# Interface edits in a nanobody designed against a Vibrio isomerase

The target is 5-carboxymethyl-2-hydroxymuconate isomerase from Vibrio.

Target sequence: MINLRMEYSAPVDERVNISRLLEDLHQVLLHDETIQRFGLSVKSNAIRSHQWFVGEQLDSADFIQLVVEVSQEYVADIRHTVIEKLTERFEQDAEKIENISVFLRAIEQHYIRHRS

Starting nanobody, numbered sequentially along the chain: EVQLVESGGGVVQPGGSLRLSCAASGFTISRPLTYWYRQAAGIERELIASISKSGDTDYVDSVKGRFTISRDNSENTMYLQMNSLRAEDTGLYYCAGRSNVTFFVLGILLPPPIYWGQGTLVTVSS

Folding the sequences together gives this model.
Amino acid sequence: MINLRMEYSAPVDERVNISRLLEDLHQVLLHDETIQRFGLSVKSNAIRSHQWFVGEQLDSADFIQLVVEVSQEYVADIRHTVIEKLTERFEQDAEKIENISVFLRAIEQHYIRHRS
Amino acid sequence: EVQLVESGGGVVQPGGSLRLSCAASGFTISRPLTYWYRQAAGIERELIASISKSGDTDYVDSVKGRFTISRDNSENTMYLQMNSLRAEDTGLYYCAGRSNVTFFVLGILLPPPIYWGQGTLVTVSS
Repeated sequence: MINLRMEYSAPVDERVNISRLLEDLHQVLLHDETIQRFGLSVKSNAIRSHQWFVGEQLDSADFIQLVVEVSQEYVADIRHTVIEKLTERFEQDAEKIENISVFLRAIEQHYIRHRS
Repeated sequence: EVQLVESGGGVVQPGGSLRLSCAASGFTISRPLTYWYRQAAGIERELIASISKSGDTDYVDSVKGRFTISRDNSENTMYLQMNSLRAEDTGLYYCAGRSNVTFFVLGILLPPPIYWGQGTLVTVSS
């Protein structure tokens, strides 16, 4: 399973169609050949941050943070393709946002592998 | 599918002028910091001009006063006007753009991706 969690500041709503962006990111992962070959399901959500403070700045900055979580065993296989394809979608759907961060994180998972 | 496509290169006499174009698709030329580089034979690729989102420009000393970087946001195109060309300006000219997407992979910060064009050849010869 791949979890896609987008967090964004309130001002982003005025410049980005968040629902369209989330759907496009979701579809990129859902239709990726490597992800399909592994049989990985995709779950995605977006969360609007009410307030965001940075240092002495007390008003919300424009930002999008994307957290992508997958079992550690798949990280190496998907990282390059996912990074390139997700970046393209941000360039297309969130062109006006200057601060975009993407975190690819491993979920620790235990399962029995066939060794023969 | 980010593409940067340079055009406008060619052969020109010393003292002549050329205007290079960089057409972008899948990438917004006005938002990230965008650049012109050049590469002469046997030399590393050299940054020669940059333009920021706000329109602030910067140039390497060897081209100041002769080259002008600009962009047309409605055409999603960046330009390099090259005047008073010299033999040492001969080379392959690239446009480039840096993404504003920052990646953290397993807690490791990666630099934002940079997109390159294929290059357009400029030859200054008598």

Every structure and every statement about binding here comes from computational prediction, not from measurement.

## 1. K53I

K53I, in CDR2, is predicted to leave binding about unchanged. Lys53 lies against target Glu98 and forms a salt bridge with it, whereas isoleucine keeps the contact without the charge. The ion pair therefore seems to add little, as is common where water competes for charged groups. The starting design remains the running best.

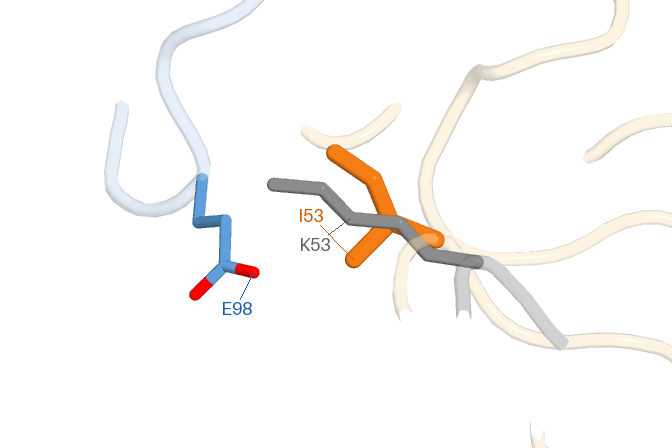
K53I beside target Glu98, with the old side chain in gray, the new one in orange and the target residue in blue. Throughout, dashed lines are the polar contacts of just the one model drawn; the discussion ignores those that don't recur across predictions.

## 2. F103I

The CDR3 edit F103I is predicted to strengthen binding. The binder's Phe103 touches target Ile83, Thr87 and Val102, while the smaller isoleucine reaches only Ile83. However, binder Val105 and Leu110 now also meet that helical residue, and framework Val2 reaches target Glu88. Removing the ring may let the loop settle more closely around Ile83. The variant becomes the running best.

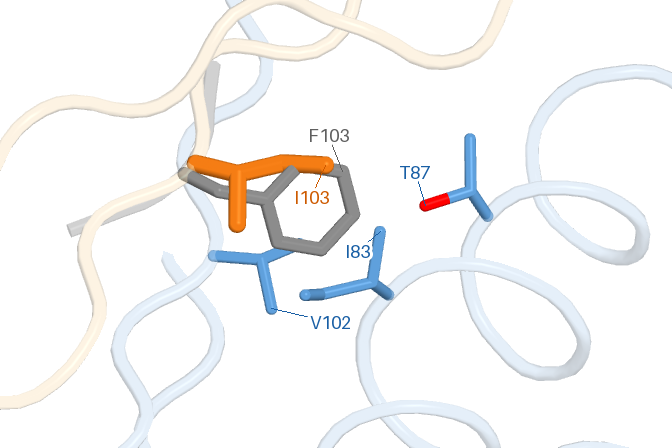
F103I with target Ile83, Thr87 and Val102.

## 3. P113L

Adding P113L, later in CDR3, is expected to give a stronger binder. Proline rests against Ile83, Glu84 and Thr87 of the target helix, and leucine retains only Thr87. Elsewhere, binder Val2 meets target Glu91, binder Val105 meets target Arg79, and binder Asn100 hydrogen-bonds to the backbone of target Glu98. Releasing proline's backbone constraint plausibly allows these adjustments. P113L joins F103I in the running best.

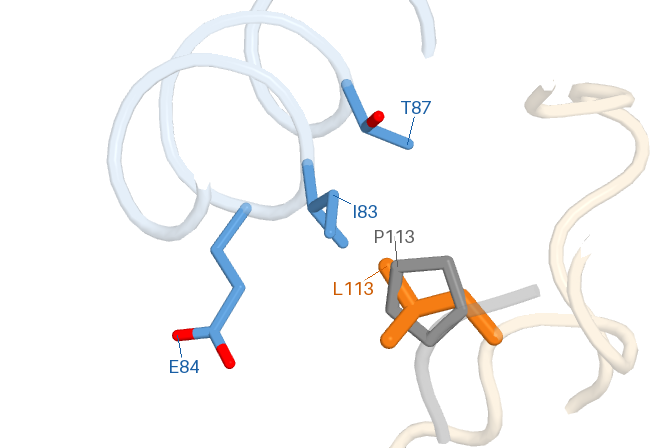
P113L with target Ile83, Glu84 and Thr87.

## 4. V105I

V105I makes no appreciable difference to predicted binding. This CDR3 valine sits among target Arg79, Ile83 and Leu104. Isoleucine keeps the latter two, while the hydrogen bond from binder Asn100 to target Glu98 disappears. The site appears to accept either branched hydrophobic residue without rewarding the extra carbon, and Val105 stays.

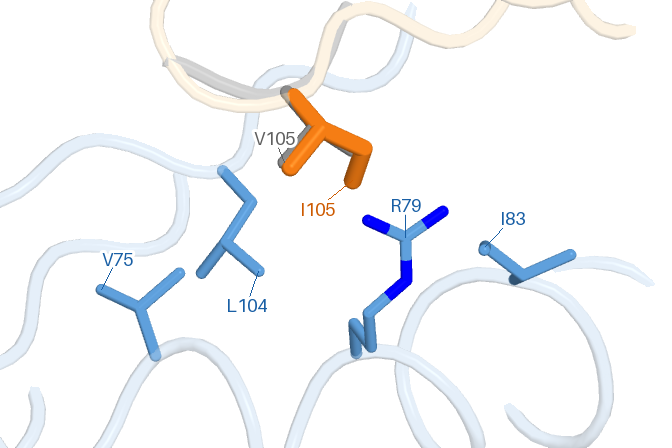
V105I among target Val75, Arg79, Ile83 and Leu104.

## 5. L110Y

With L110Y in CDR3, the variant is expected to bind about as well as the running best. Leucine contacts target Ile83, and tyrosine extends the contact to Arg79. An aromatic ring can lie along an arginine side chain, but the longer reach brings no evident benefit here. The edit is not carried forward.

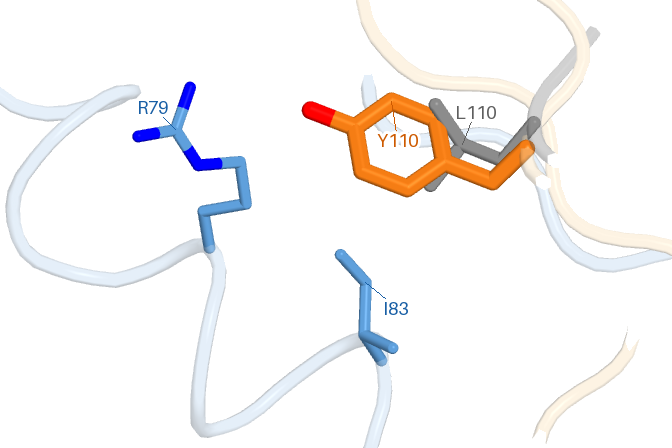
L110Y beside target Arg79 and Ile83.

## 6. L106N

Predicted binding holds steady with L106N. In CDR3, Leu106 nestles against target Val75, Arg105 and Ala106. Asparagine instead hydrogen-bonds to target Gln72 and the Ala106 backbone, preserving the main-chain bond to target Leu104, while binder Val105 loses touch with target Ile83. The new polar bonds may offset the lost nonpolar contact. The running best keeps leucine.

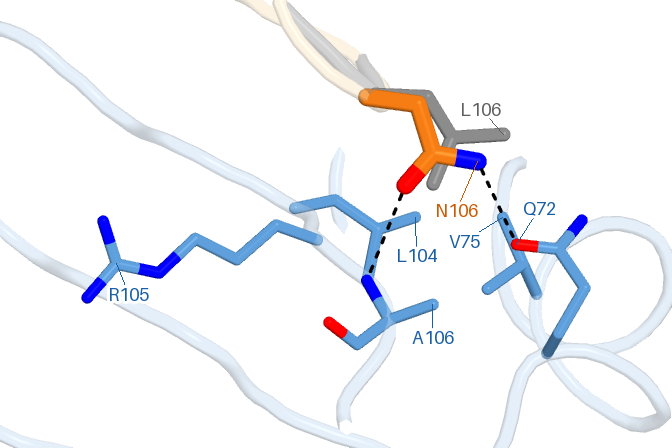
L106N with target Gln72, Val75, Leu104, Arg105 and Ala106.

## 7. F104Y, L106N and L110V

Together, the CDR3 edits F104Y, L106N and L110V are predicted neither to strengthen nor to weaken binding. Like phenylalanine, Tyr104 pairs its backbone with target Val102 and Leu104 and leans on target Phe103. Asn106 repeats the polar bonds of variant 6, and Val110 still reaches target Ile83. With the strand pairing intact, these side chains seem to have some latitude. The running best is unchanged.

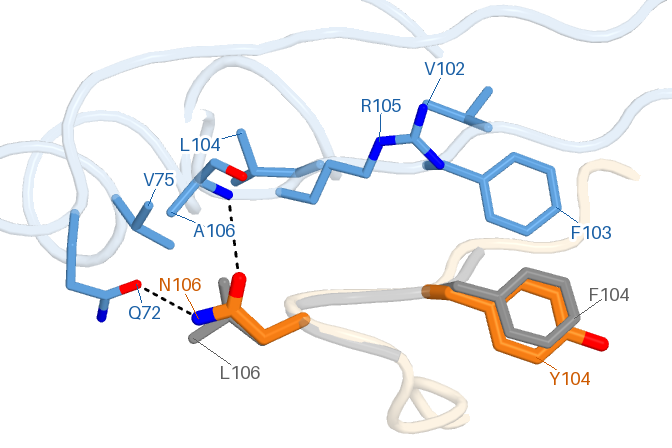
L106N and F104Y with target Gln72, Val75 and the stretch from Val102 to Ala106.

## 8. T102S, L110Y and Y115T

The variant carrying T102S, L110Y and Y115T, all in CDR3, is expected to be a much weaker binder. Ser102 preserves the backbone bonds to target Ile100 and Val102, but Tyr110 only grazes target Arg79. Tyr115 both lies against target Glu91 and hydrogen-bonds to it, whereas threonine makes no lasting contact. Binder Val2 also loses Glu91.

Since L110Y alone is neutral, uncovering Glu91 is a plausible cause, although Y115T cannot be separated from T102S or from a combined effect. None of the edits is kept.

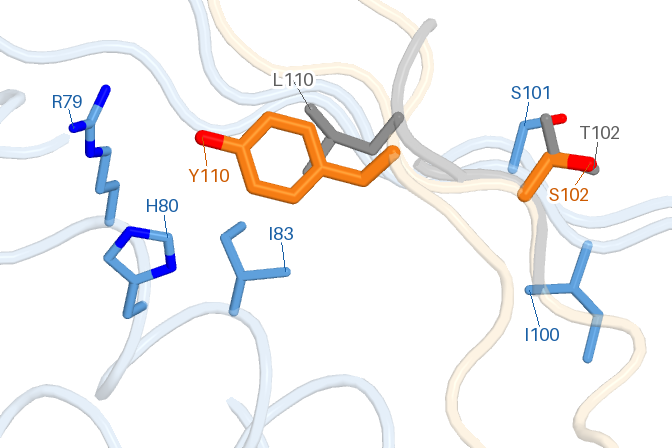
T102S and L110Y with target Arg79, His80, Ile83, Ile100 and Ser101.

## 9. V101F

V101F is predicted to weaken binding sharply. Val101 of CDR3 fits between Thr87 on the target helix and Ile100 and Val102 on the target strand. Phenylalanine adds target Phe90 and Glu91 but gives up Val102, and binder Asn100 loses its bond to the target Glu98 backbone. The ring is probably too bulky for this space and may disturb the neighbouring backbone, even though it touches more of the helix. Valine stays.

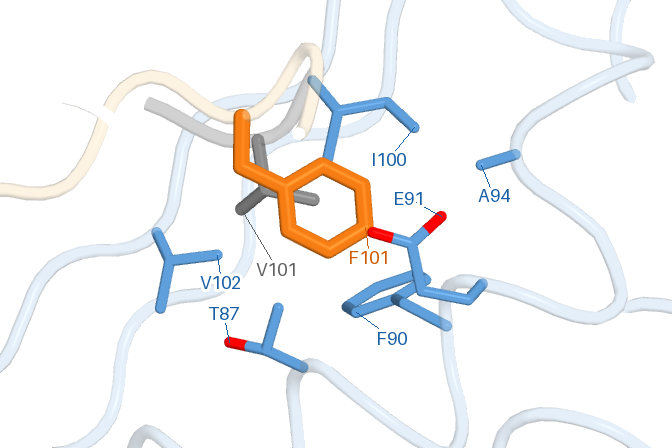
V101F among target Thr87, Phe90, Glu91, Ala94, Ile100 and Val102.

## 10. T28N, S99N and N100R

Combining T28N in CDR1 with S99N and N100R in CDR3 is expected to yield a weaker binder. Asn28 maintains the hydrogen bond to target Glu95, but Asn99 loses serine's bond to target Glu91. Arg100 reaches beyond asparagine's partner, target Glu98, to form a salt bridge with Glu91 and bonds to the target backbone at Phe90, Ala94 and Ile97.

Meanwhile, binder Val2 and Tyr115 no longer rest against Glu91, and binder Leu113 leaves target Thr87. Accommodating arginine may cost more than its bonds return, but no edit is tested alone. The running best stands.

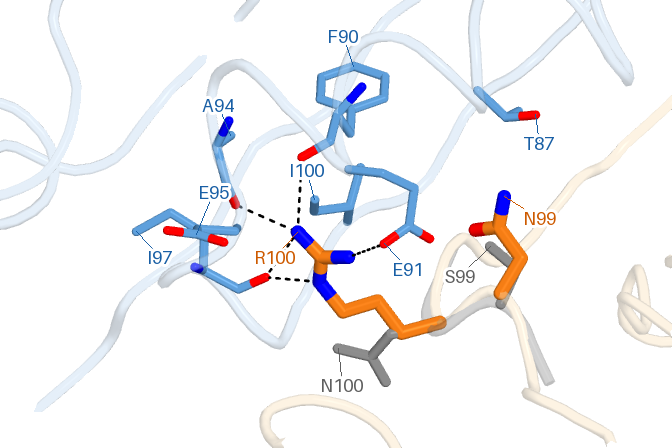
N100R and S99N with target Thr87, Phe90, Glu91, Ala94, Glu95, Ile97 and Ile100.

## 11. F27N

In CDR1, F27N is predicted to weaken binding. The phenyl ring lies against target Glu91, while the small, polar asparagine finds no stable partner. Neighbouring Thr28 also loses its hydrogen bond to target Glu95, and new bonds from binder Asn100 to the target backbone apparently do not compensate. The ring may both cover Glu91 and position CDR1. Phe27 is retained.

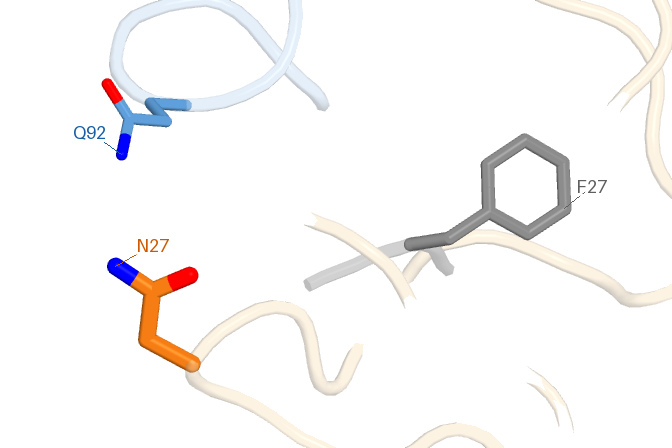
F27N near target Gln92, with the old binder laid onto the new pose.

## 12. G26W, I103F and L106I

A much weaker binder is expected from G26W, I103F and L106I together. In CDR1, tryptophan meets target Gln92, which glycine scarcely brushes. In CDR3, Phe103 touches target Thr87 as well as Ile83, while Ile106 keeps target Val75 and its backbone bond but loses Arg105 and Ala106.

Reversing the favorable edit of variant 2 probably contributes. Lost glycine flexibility or the branching of Ile106 may add to the cost, though their shares are unknown. All three edits are dropped.

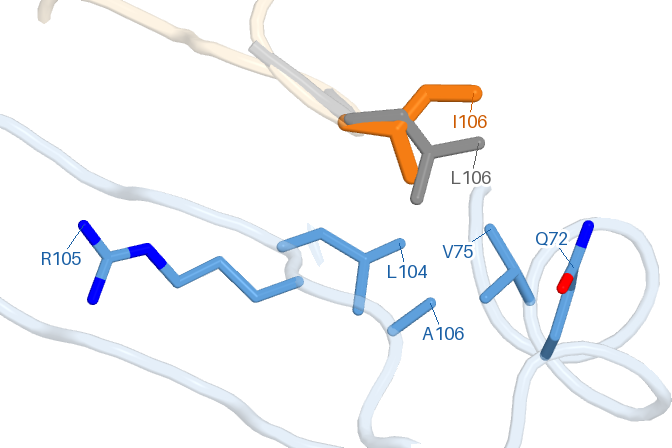
L106I with target Gln72, Val75, Leu104, Arg105 and Ala106.

## 13. S52D, T102R and F104Y

S52D in CDR2, with T102R and F104Y in CDR3, is predicted to strengthen binding. Neither serine nor aspartate at position 52 makes sustained contact with the target. Arg102 and Tyr104 preserve the backbone pairing with target Ile100, Val102 and Leu104, and the ring still meets target Phe103. Binder Val105 loses target Ile83.

These contacts do not explain the gain, and no single edit can be credited. All three enter the running best.

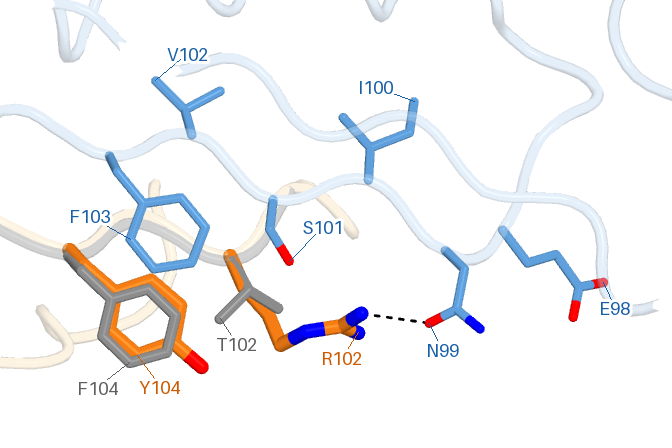
F104Y and T102R along target residues Glu98 to Phe103.

## 14. F27N

Applied to the updated running best, F27N is predicted to weaken binding greatly. As in variant 11, position 27 loses target Glu91 and binder Thr28 loses target Glu95. Here binder Val2 also parts from Glu91, and binder Arg31 loses its bond to the Glu95 backbone. These losses support the inference that the ring organizes its neighbours. The edit is discarded.

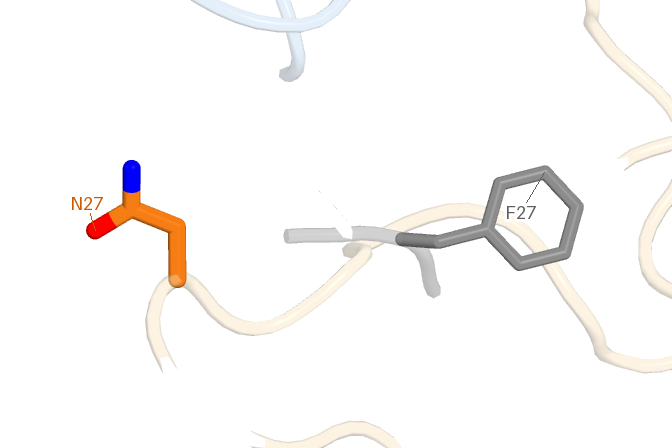
F27N with the old binder laid onto the new pose and no target residue near enough to draw.

## 15. F27Y

The F27Y variant is expected to be a comparable binder to the running best. Tyrosine lies against target Glu91 as phenylalanine does, although binder Leu110 loses contact with target Arg79. Set beside the asparagine variants, this suggests that the ring matters and the hydroxyl is merely tolerated. Phe27 stays.

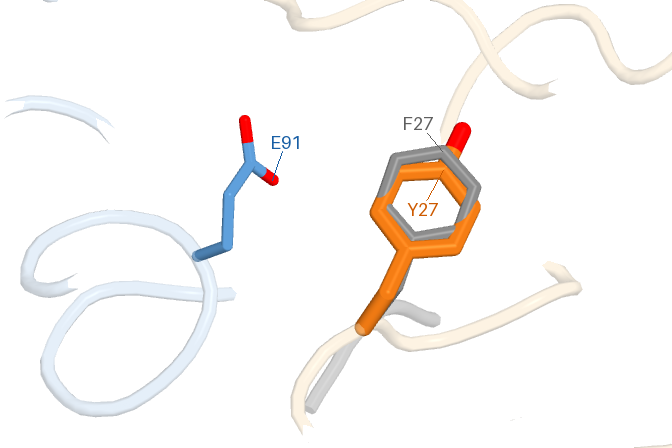
F27Y beside target Glu91.

## The overall best design

Variant 13 is the overall best, carrying S52D, T102R, F103I, F104Y and P113L. It is expected to be a much stronger binder than the starting design, and its interface is modelled with moderate confidence.

Final sequence: EVQLVESGGGVVQPGGSLRLSCAASGFTISRPLTYWYRQAAGIERELIASIDKSGDTDYVDSVKGRFTISRDNSENTMYLQMNSLRAEDTGLYYCAGRSNVRIYVLGILLPPLIYWGQGTLVTVSS

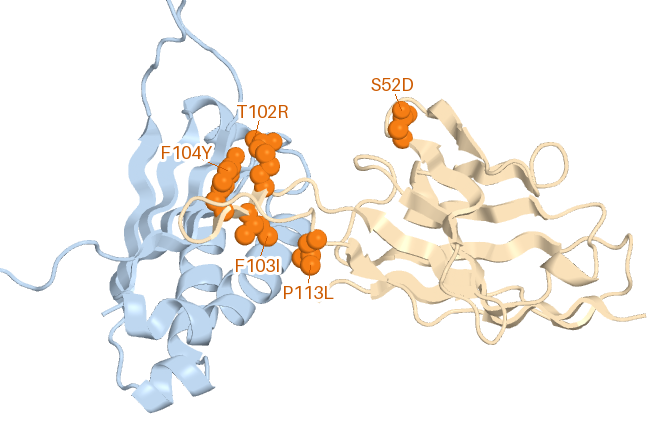
The final complex, with the target in pale blue, the binder in pale orange and side chains that differ from the start as orange spheres.

## What this target wants from a binder

The predictions favor a CDR3 that pairs its backbone at positions 102, 104 and 106 with the target strand from Ile100 to Leu104. These side chains have some freedom: the pairing persists with threonine or arginine at 102, phenylalanine or tyrosine at 104, and leucine or asparagine at 106.

Facing the target helix around Ile83 and Thr87, aliphatic binder residues are favored: valine at 101, isoleucine at 103, either at 105, and leucine over proline at 113. Position 110 is more permissive.

Around target Glu91, the predictions favor an aromatic ring at binder position 27. Keeping binder Ser99 and Tyr115 as hydrogen-bond partners also looks useful, though that evidence comes only from combined edits. The salt bridge from binder Lys53 appears dispensable.

The changes to avoid are phenylalanine at binder position 101 or 103, a small polar residue such as asparagine at 27, and combinations that strip the packing from target Glu91. A larger side chain that touches more of the target is not in itself a sign of stronger predicted binding.